The target was a PadR-family transcription regulator domain from bacteria, with this sequence: MPKEYLGEFEELVLTLVAALQEDAYGAAITDEIENRLKREVNLSAVHVTLYRLQDKGFIKSALGGATGERGGRRKRIYTVTSAGMAMLRAMKEARLDLWKMIPQLKTSGA

The starting binder was an antibody Fv: VH: QVQLQESGPGLVKPSETLSLTCTVSGFSVDQALWHWVRQAPGKGLEWLGVIPPGFEGLYNTPFTSRLTISVDTSKNQFSLKLSSVTAADTAVYYCARESDYAFDHWGQGTLVTVSS VL: EIVLTQSPDFQSVTPKEKVTITCRASQSVGNYLHWYQQKPDQSPKLLIKHASQLLSGIPSRFSGSGSGTDFTLTINSLEAEDAATYYCQQTDSVPVTFGQGTKLEIK

The site centred on a helical stretch of the target presenting S44, A45, H47, V48, Y51, R52, D55 and K56. Around it lay the loop from E4 to G7, helical E10, loop residue N42, and strand residues R76 and Y78. I'll leave target residues bare and prefix the antibody's heavy and light chains with H: and L:, numbering each sequentially.

At the start, H:L33, H:P52 and H:P53 covered the patch formed by H47, V48 and Y51. H:E98 made a salt bridge with R52, while H:Y101 lay against R52 and K56 and hydrogen-bonded to E10. Every structure and effect on binding here is a model's prediction, presumably reasonable but never measured.

So here was the deal with H:F55->Y, in CDR-H2: it was predicted to bind about as well as the starting design. The ring stayed against H47 and the new hydroxyl hydrogen-bonded to it, perhaps only replacing a bond to water. The start remained the running best.

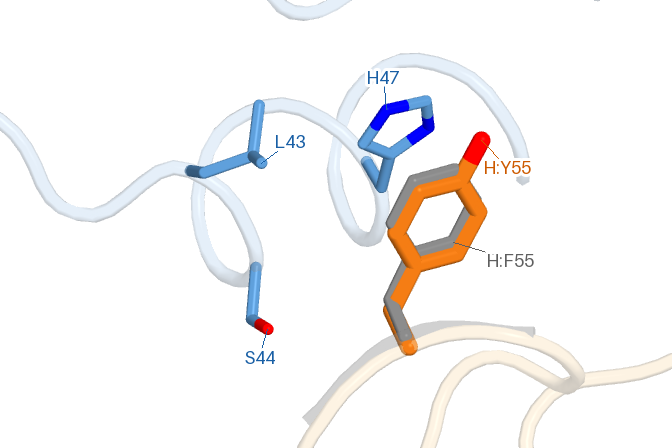
H:F55->Y beside L43, S44 and H47, with the old side chain gray, the new one orange and target residues blue. These views use one predicted model apiece and draw its polar contacts as dashes; the text follows the consensus of the predictions, so the two can differ.

The binder bearing H:P53->H was expected to engage less tightly than the running best. This CDR-H2 proline had rested on Y51, and the histidine variant could not be placed reliably. Proline's compact, rigid ring may have suited both the loop and the aromatic surface.

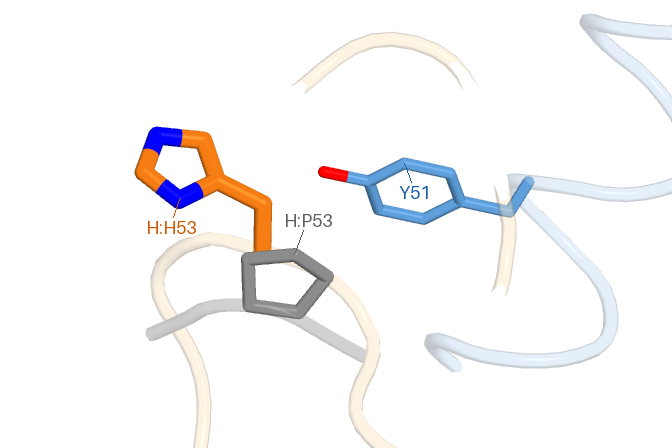
H:P53->H next to target Y51.

Applied to the running best, H:V50->Y disfavored predicted binding. The valine, in CDR-H2, had only grazed V48. No dependable structure emerged with tyrosine, so crowding by the larger ring is just a guess.

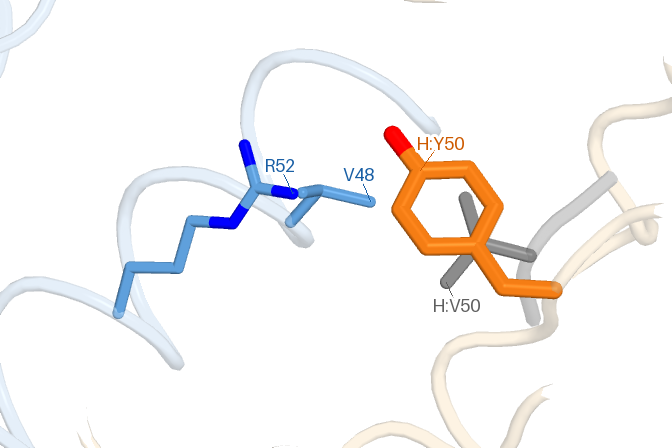
H:V50->Y with target V48 and R52.

The L:T91->E variant's modelled engagement faded. The CDR-L3 threonine had sat just within reach of R52, and the new arrangement was uncertain. R52 already paired with H:E98, so another acid may have brought more repulsion than attraction.

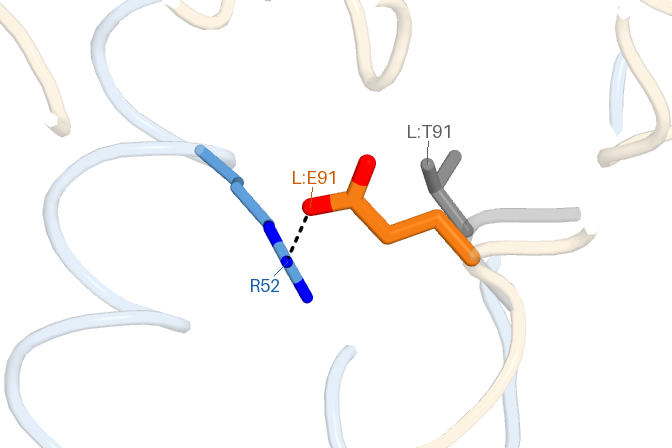
L:T91->E near target R52.

With H:F55->R, the prediction was worse binding. Phenylalanine had leaned on H47, whereas the arginine variant had no clear placement. A long, charged side chain may have been a poor partner for that surface.

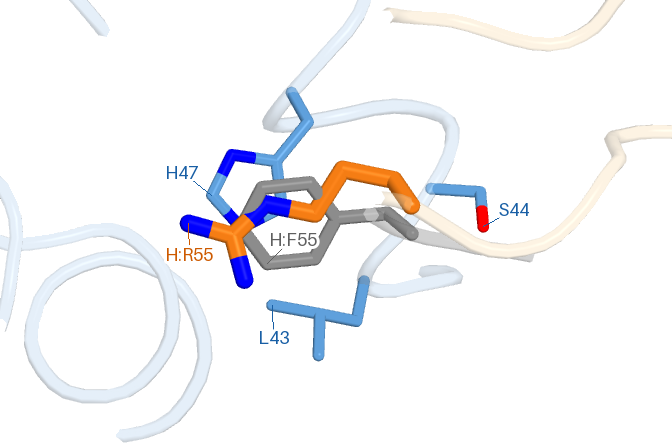
H:F55->R alongside target L43, S44 and H47.

The binder bearing H:E56->S/L:G30->R was predicted to engage far more tightly, and became the running best. In CDR-H2, serine kept glutamate's backbone hydrogen bond to S44. In CDR-L1, where glycine had made no lasting contact, arginine hydrogen-bonded to the backbone of Y5 and formed a salt bridge with E10. Nearby L:Y32 gave up its bond to E10 and settled against E4. Arginine's reach into this acidic corner looked the likelier cause, though the changes came together.

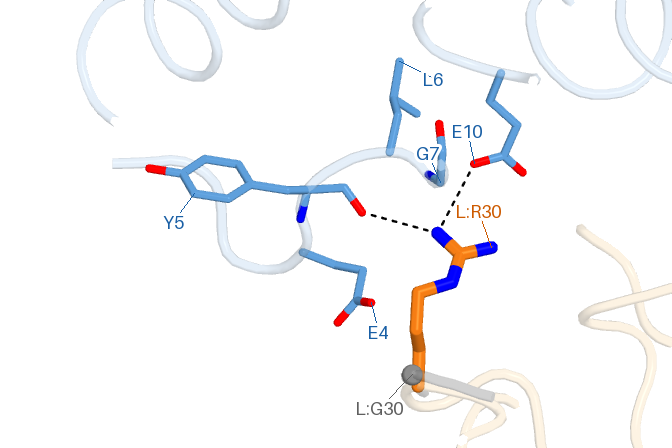
L:G30->R among target E4, Y5, L6, G7 and E10.

Applied to that design, H:L58->Y/H:Y101->W strongly disfavored computed binding. H:L58 in CDR-H2 had covered S44 and A45, and H:Y101 in CDR-H3 had spanned E10, R52 and K56. Both changes added bulk, and tryptophan lacked tyrosine's hydroxyl for E10, but without a trustworthy structure I can't apportion the blame.

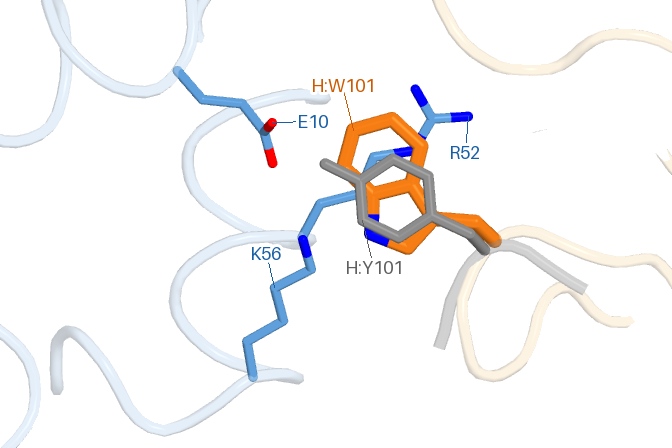
H:Y101->W with target E10, R52 and K56.

The H:A32->I/H:S56->D variant's predicted engagement held steady, and it was not kept. Isoleucine in CDR-H1 brushed D55 as well as Y51, and aspartate preserved the S44 backbone bond, which seemed indifferent to the side chain. H:P53 gained a backbone hydrogen bond to Y51, while some packing on S44, L43 and E4 slipped away.

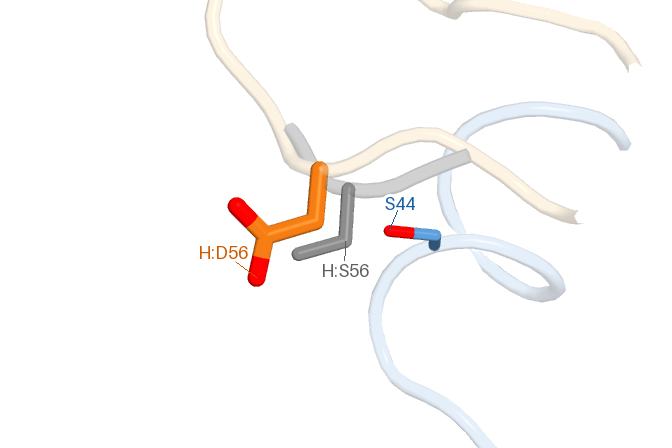
H:S56->D beside target S44.

As for L:S52->N, it was expected to bind about the same. Neither residue at this CDR-L2 position held any steady contact with the target. L:Y32 came off E4 at no evident cost, and the serine stayed.

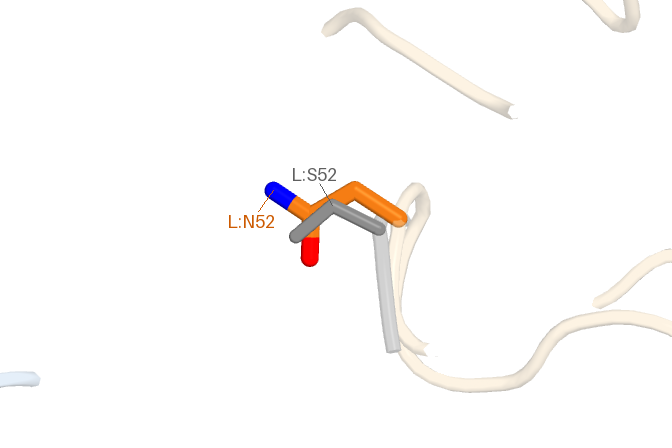
L:S52->N, with no target residue close enough to draw.

The binder bearing H:F55->D/L:R30->G was modelled as engaging far less tightly than the running best. It gave up the ring that had touched L43 and H47, along with the arginine that had held Y5 and E10. Its geometry was unresolved, and either loss could have mattered.

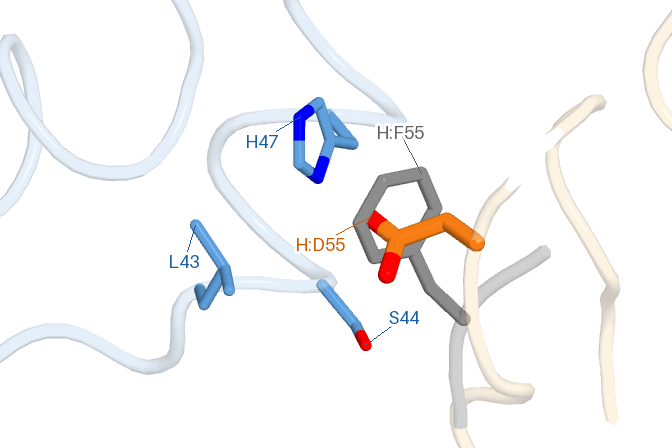
H:F55->D near target L43, S44 and H47.

Applied to the running best, H:Y101->E/L:T91->E weighed heavily against predicted binding. Acids near R52 and K56 might sound complementary, but no reliable complex emerged. Tyrosine's packing on those residues and its bond to E10 were presumably missed, and L:T91->E, at the fringe of R52, had already fared poorly alone.

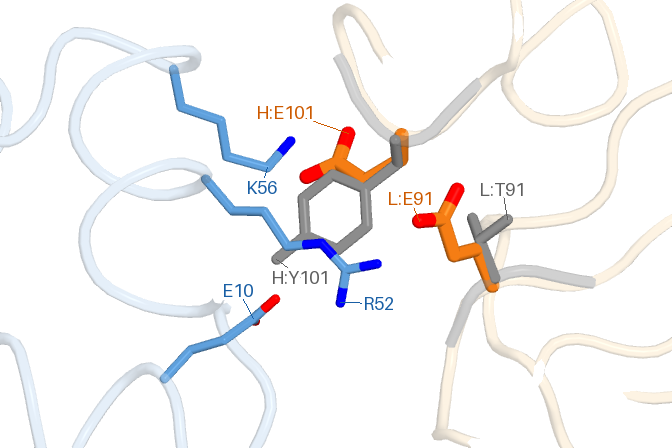
H:Y101->E/L:T91->E laid onto the earlier design's pose, with target E10, R52 and K56.

The H:Q31->R/H:F55->G variant's computed engagement weakened. Arginine in CDR-H1 merely skimmed Y51, as glutamine had. Glycine lost L43 and scarcely reached H47, and L:Y32 left E4. Lost packing was a plausible cause, though this pair could not establish it.

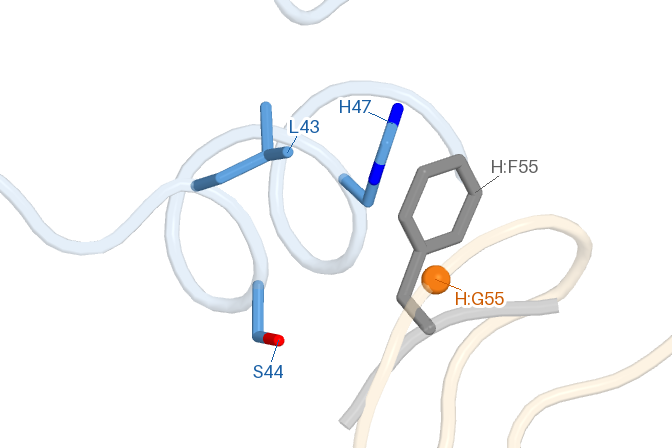
H:F55->G with target L43, S44 and H47.

Here was the deal with L:Y32->K: it was predicted to bind better, and it became the running best. The CDR-L1 tyrosine had rested against E4 and K56, hydrogen-bonding to the latter. Lysine instead made a salt bridge with E4, apparently worth the price of sitting near positive K56. Elsewhere, L:R30 settled onto G7 and H:Q31 gained a backbone bond to Y51, while H:D100 lost its backbone bond to D55 and CDR-H2 shed some packing on L43 and S44.

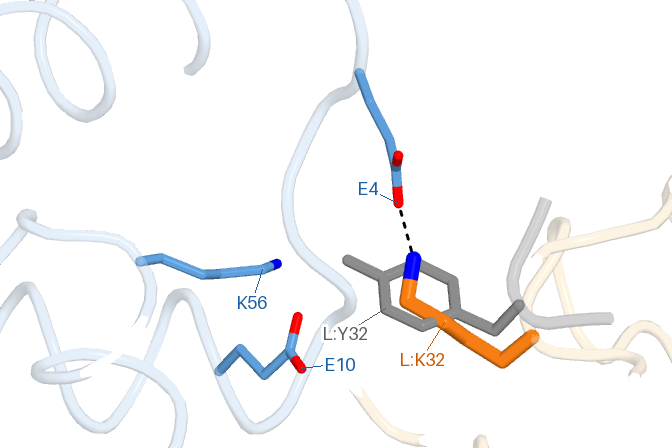
L:Y32->K among target E4, E10 and K56.

The binder bearing L:R30->L was expected to hold on far less tightly than the running best. Arginine had by now been pairing with both E4 and E10, bonding to the Y5 backbone and lying on G7. Leucine only brushed L6 and G7, and new packing of H:Y101 on E10 did not compensate. This change isolated the arginine, suggesting that its charge and hydrogen bonds were what counted.

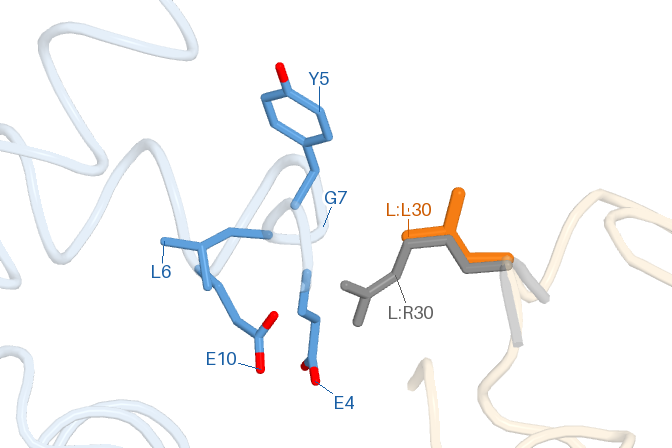
L:R30->L beside target E4, Y5, L6, G7 and E10.

Applied to the running best, H:F55->A was neutral for predicted binding and was not carried forward. Alanine still nestled against H47, so the aromatic ring appeared dispensable.

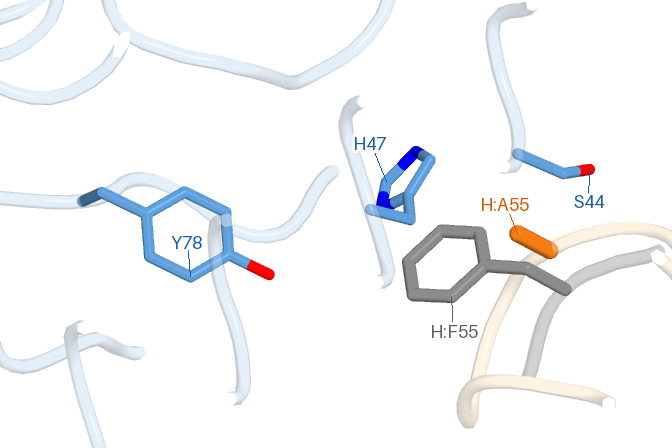
H:F55->A with target S44, H47 and Y78.

The H:A32->W variant's modelled engagement declined. For all its size, tryptophan made only the same glancing contact with Y51 as alanine. The contacts did not explain the loss.

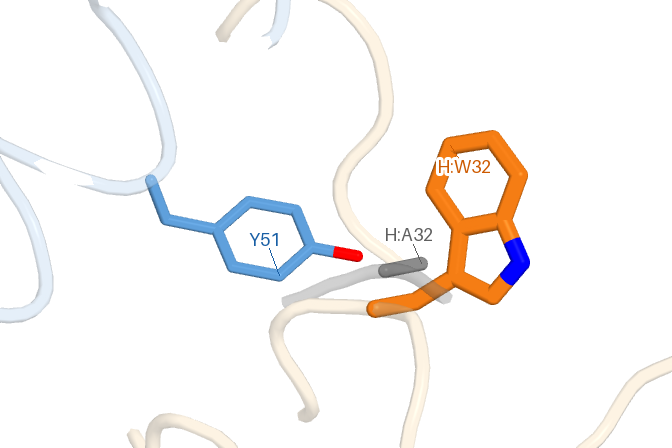
H:A32->W next to target Y51.

For H:F55->G alone, the prediction was worse binding. Packing on H47 dwindled to a faint touch. Since alanine had been tolerated, a methyl group may have sufficed to hold that contact, or glycine may have loosened the loop.

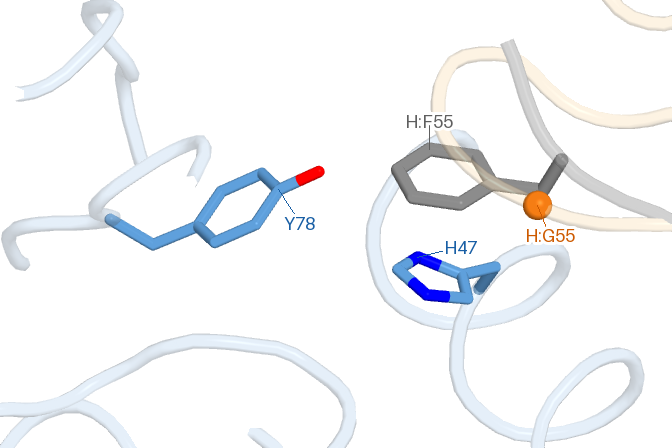
H:F55->G near target H47 and Y78.

The binder bearing L:V94->M was predicted to engage more tightly than the running best, and replaced it. Valine in CDR-L3 had made no consistent contact, whereas the longer, flexible methionine just reached V48 and R52. It may have filled a gap, although such light contact is a thin explanation.

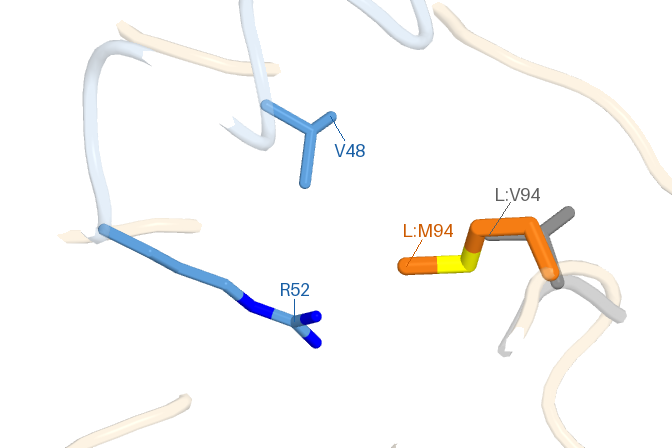
L:V94->M with target V48 and R52.

That made H:E56->S/L:G30->R/L:Y32->K/L:V94->M the best design overall, with a confidently modelled interface and far better predicted binding than the start. Its sequence was: VH: QVQLQESGPGLVKPSETLSLTCTVSGFSVDQALWHWVRQAPGKGLEWLGVIPPGFSGLYNTPFTSRLTISVDTSKNQFSLKLSSVTAADTAVYYCARESDYAFDHWGQGTLVTVSS VL: EIVLTQSPDFQSVTPKEKVTITCRASQSVRNKLHWYQQKPDQSPKLLIKHASQLLSGIPSRFSGSGSGTDFTLTINSLEAEDAATYYCQQTDSMPVTFGQGTKLEIK

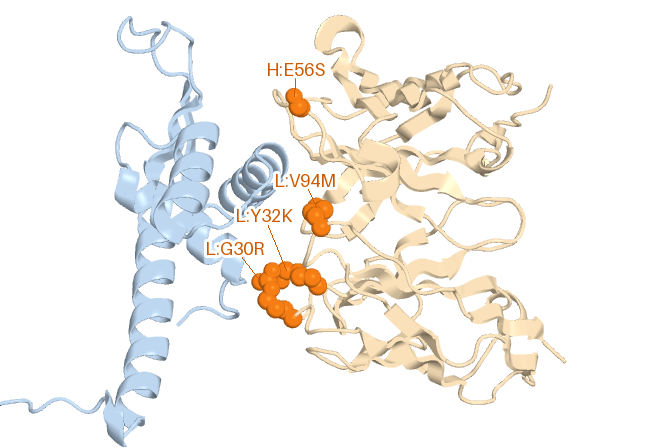
The whole final complex, with the target pale blue, the binder pale orange and side chains that differ from the start as orange spheres.

So what did this target want? The predictions favored positive side chains in CDR-L1 facing E4 and E10, above all arginine at L:30, supported by lysine at L:32. They favored keeping H:Y101 across E10, R52 and K56, though it was only ever changed in pairs. Along the helix, the modelled interface rested on nonpolar H:L33, H:P52, H:P53 and H:L58, backbone bonds to S44 and Y51, and acidic H:E98 on R52; of those side chains, only H:P53 was tested alone. Methionine was preferred to valine at L:94, and H:55 accepted phenylalanine, tyrosine or alanine against H47.

The predictions argued against leucine at L:30, glycine or arginine at H:55, histidine at H:53, large aromatics at H:32 or H:50, and glutamate at L:91, however inviting the nearby R52 looked.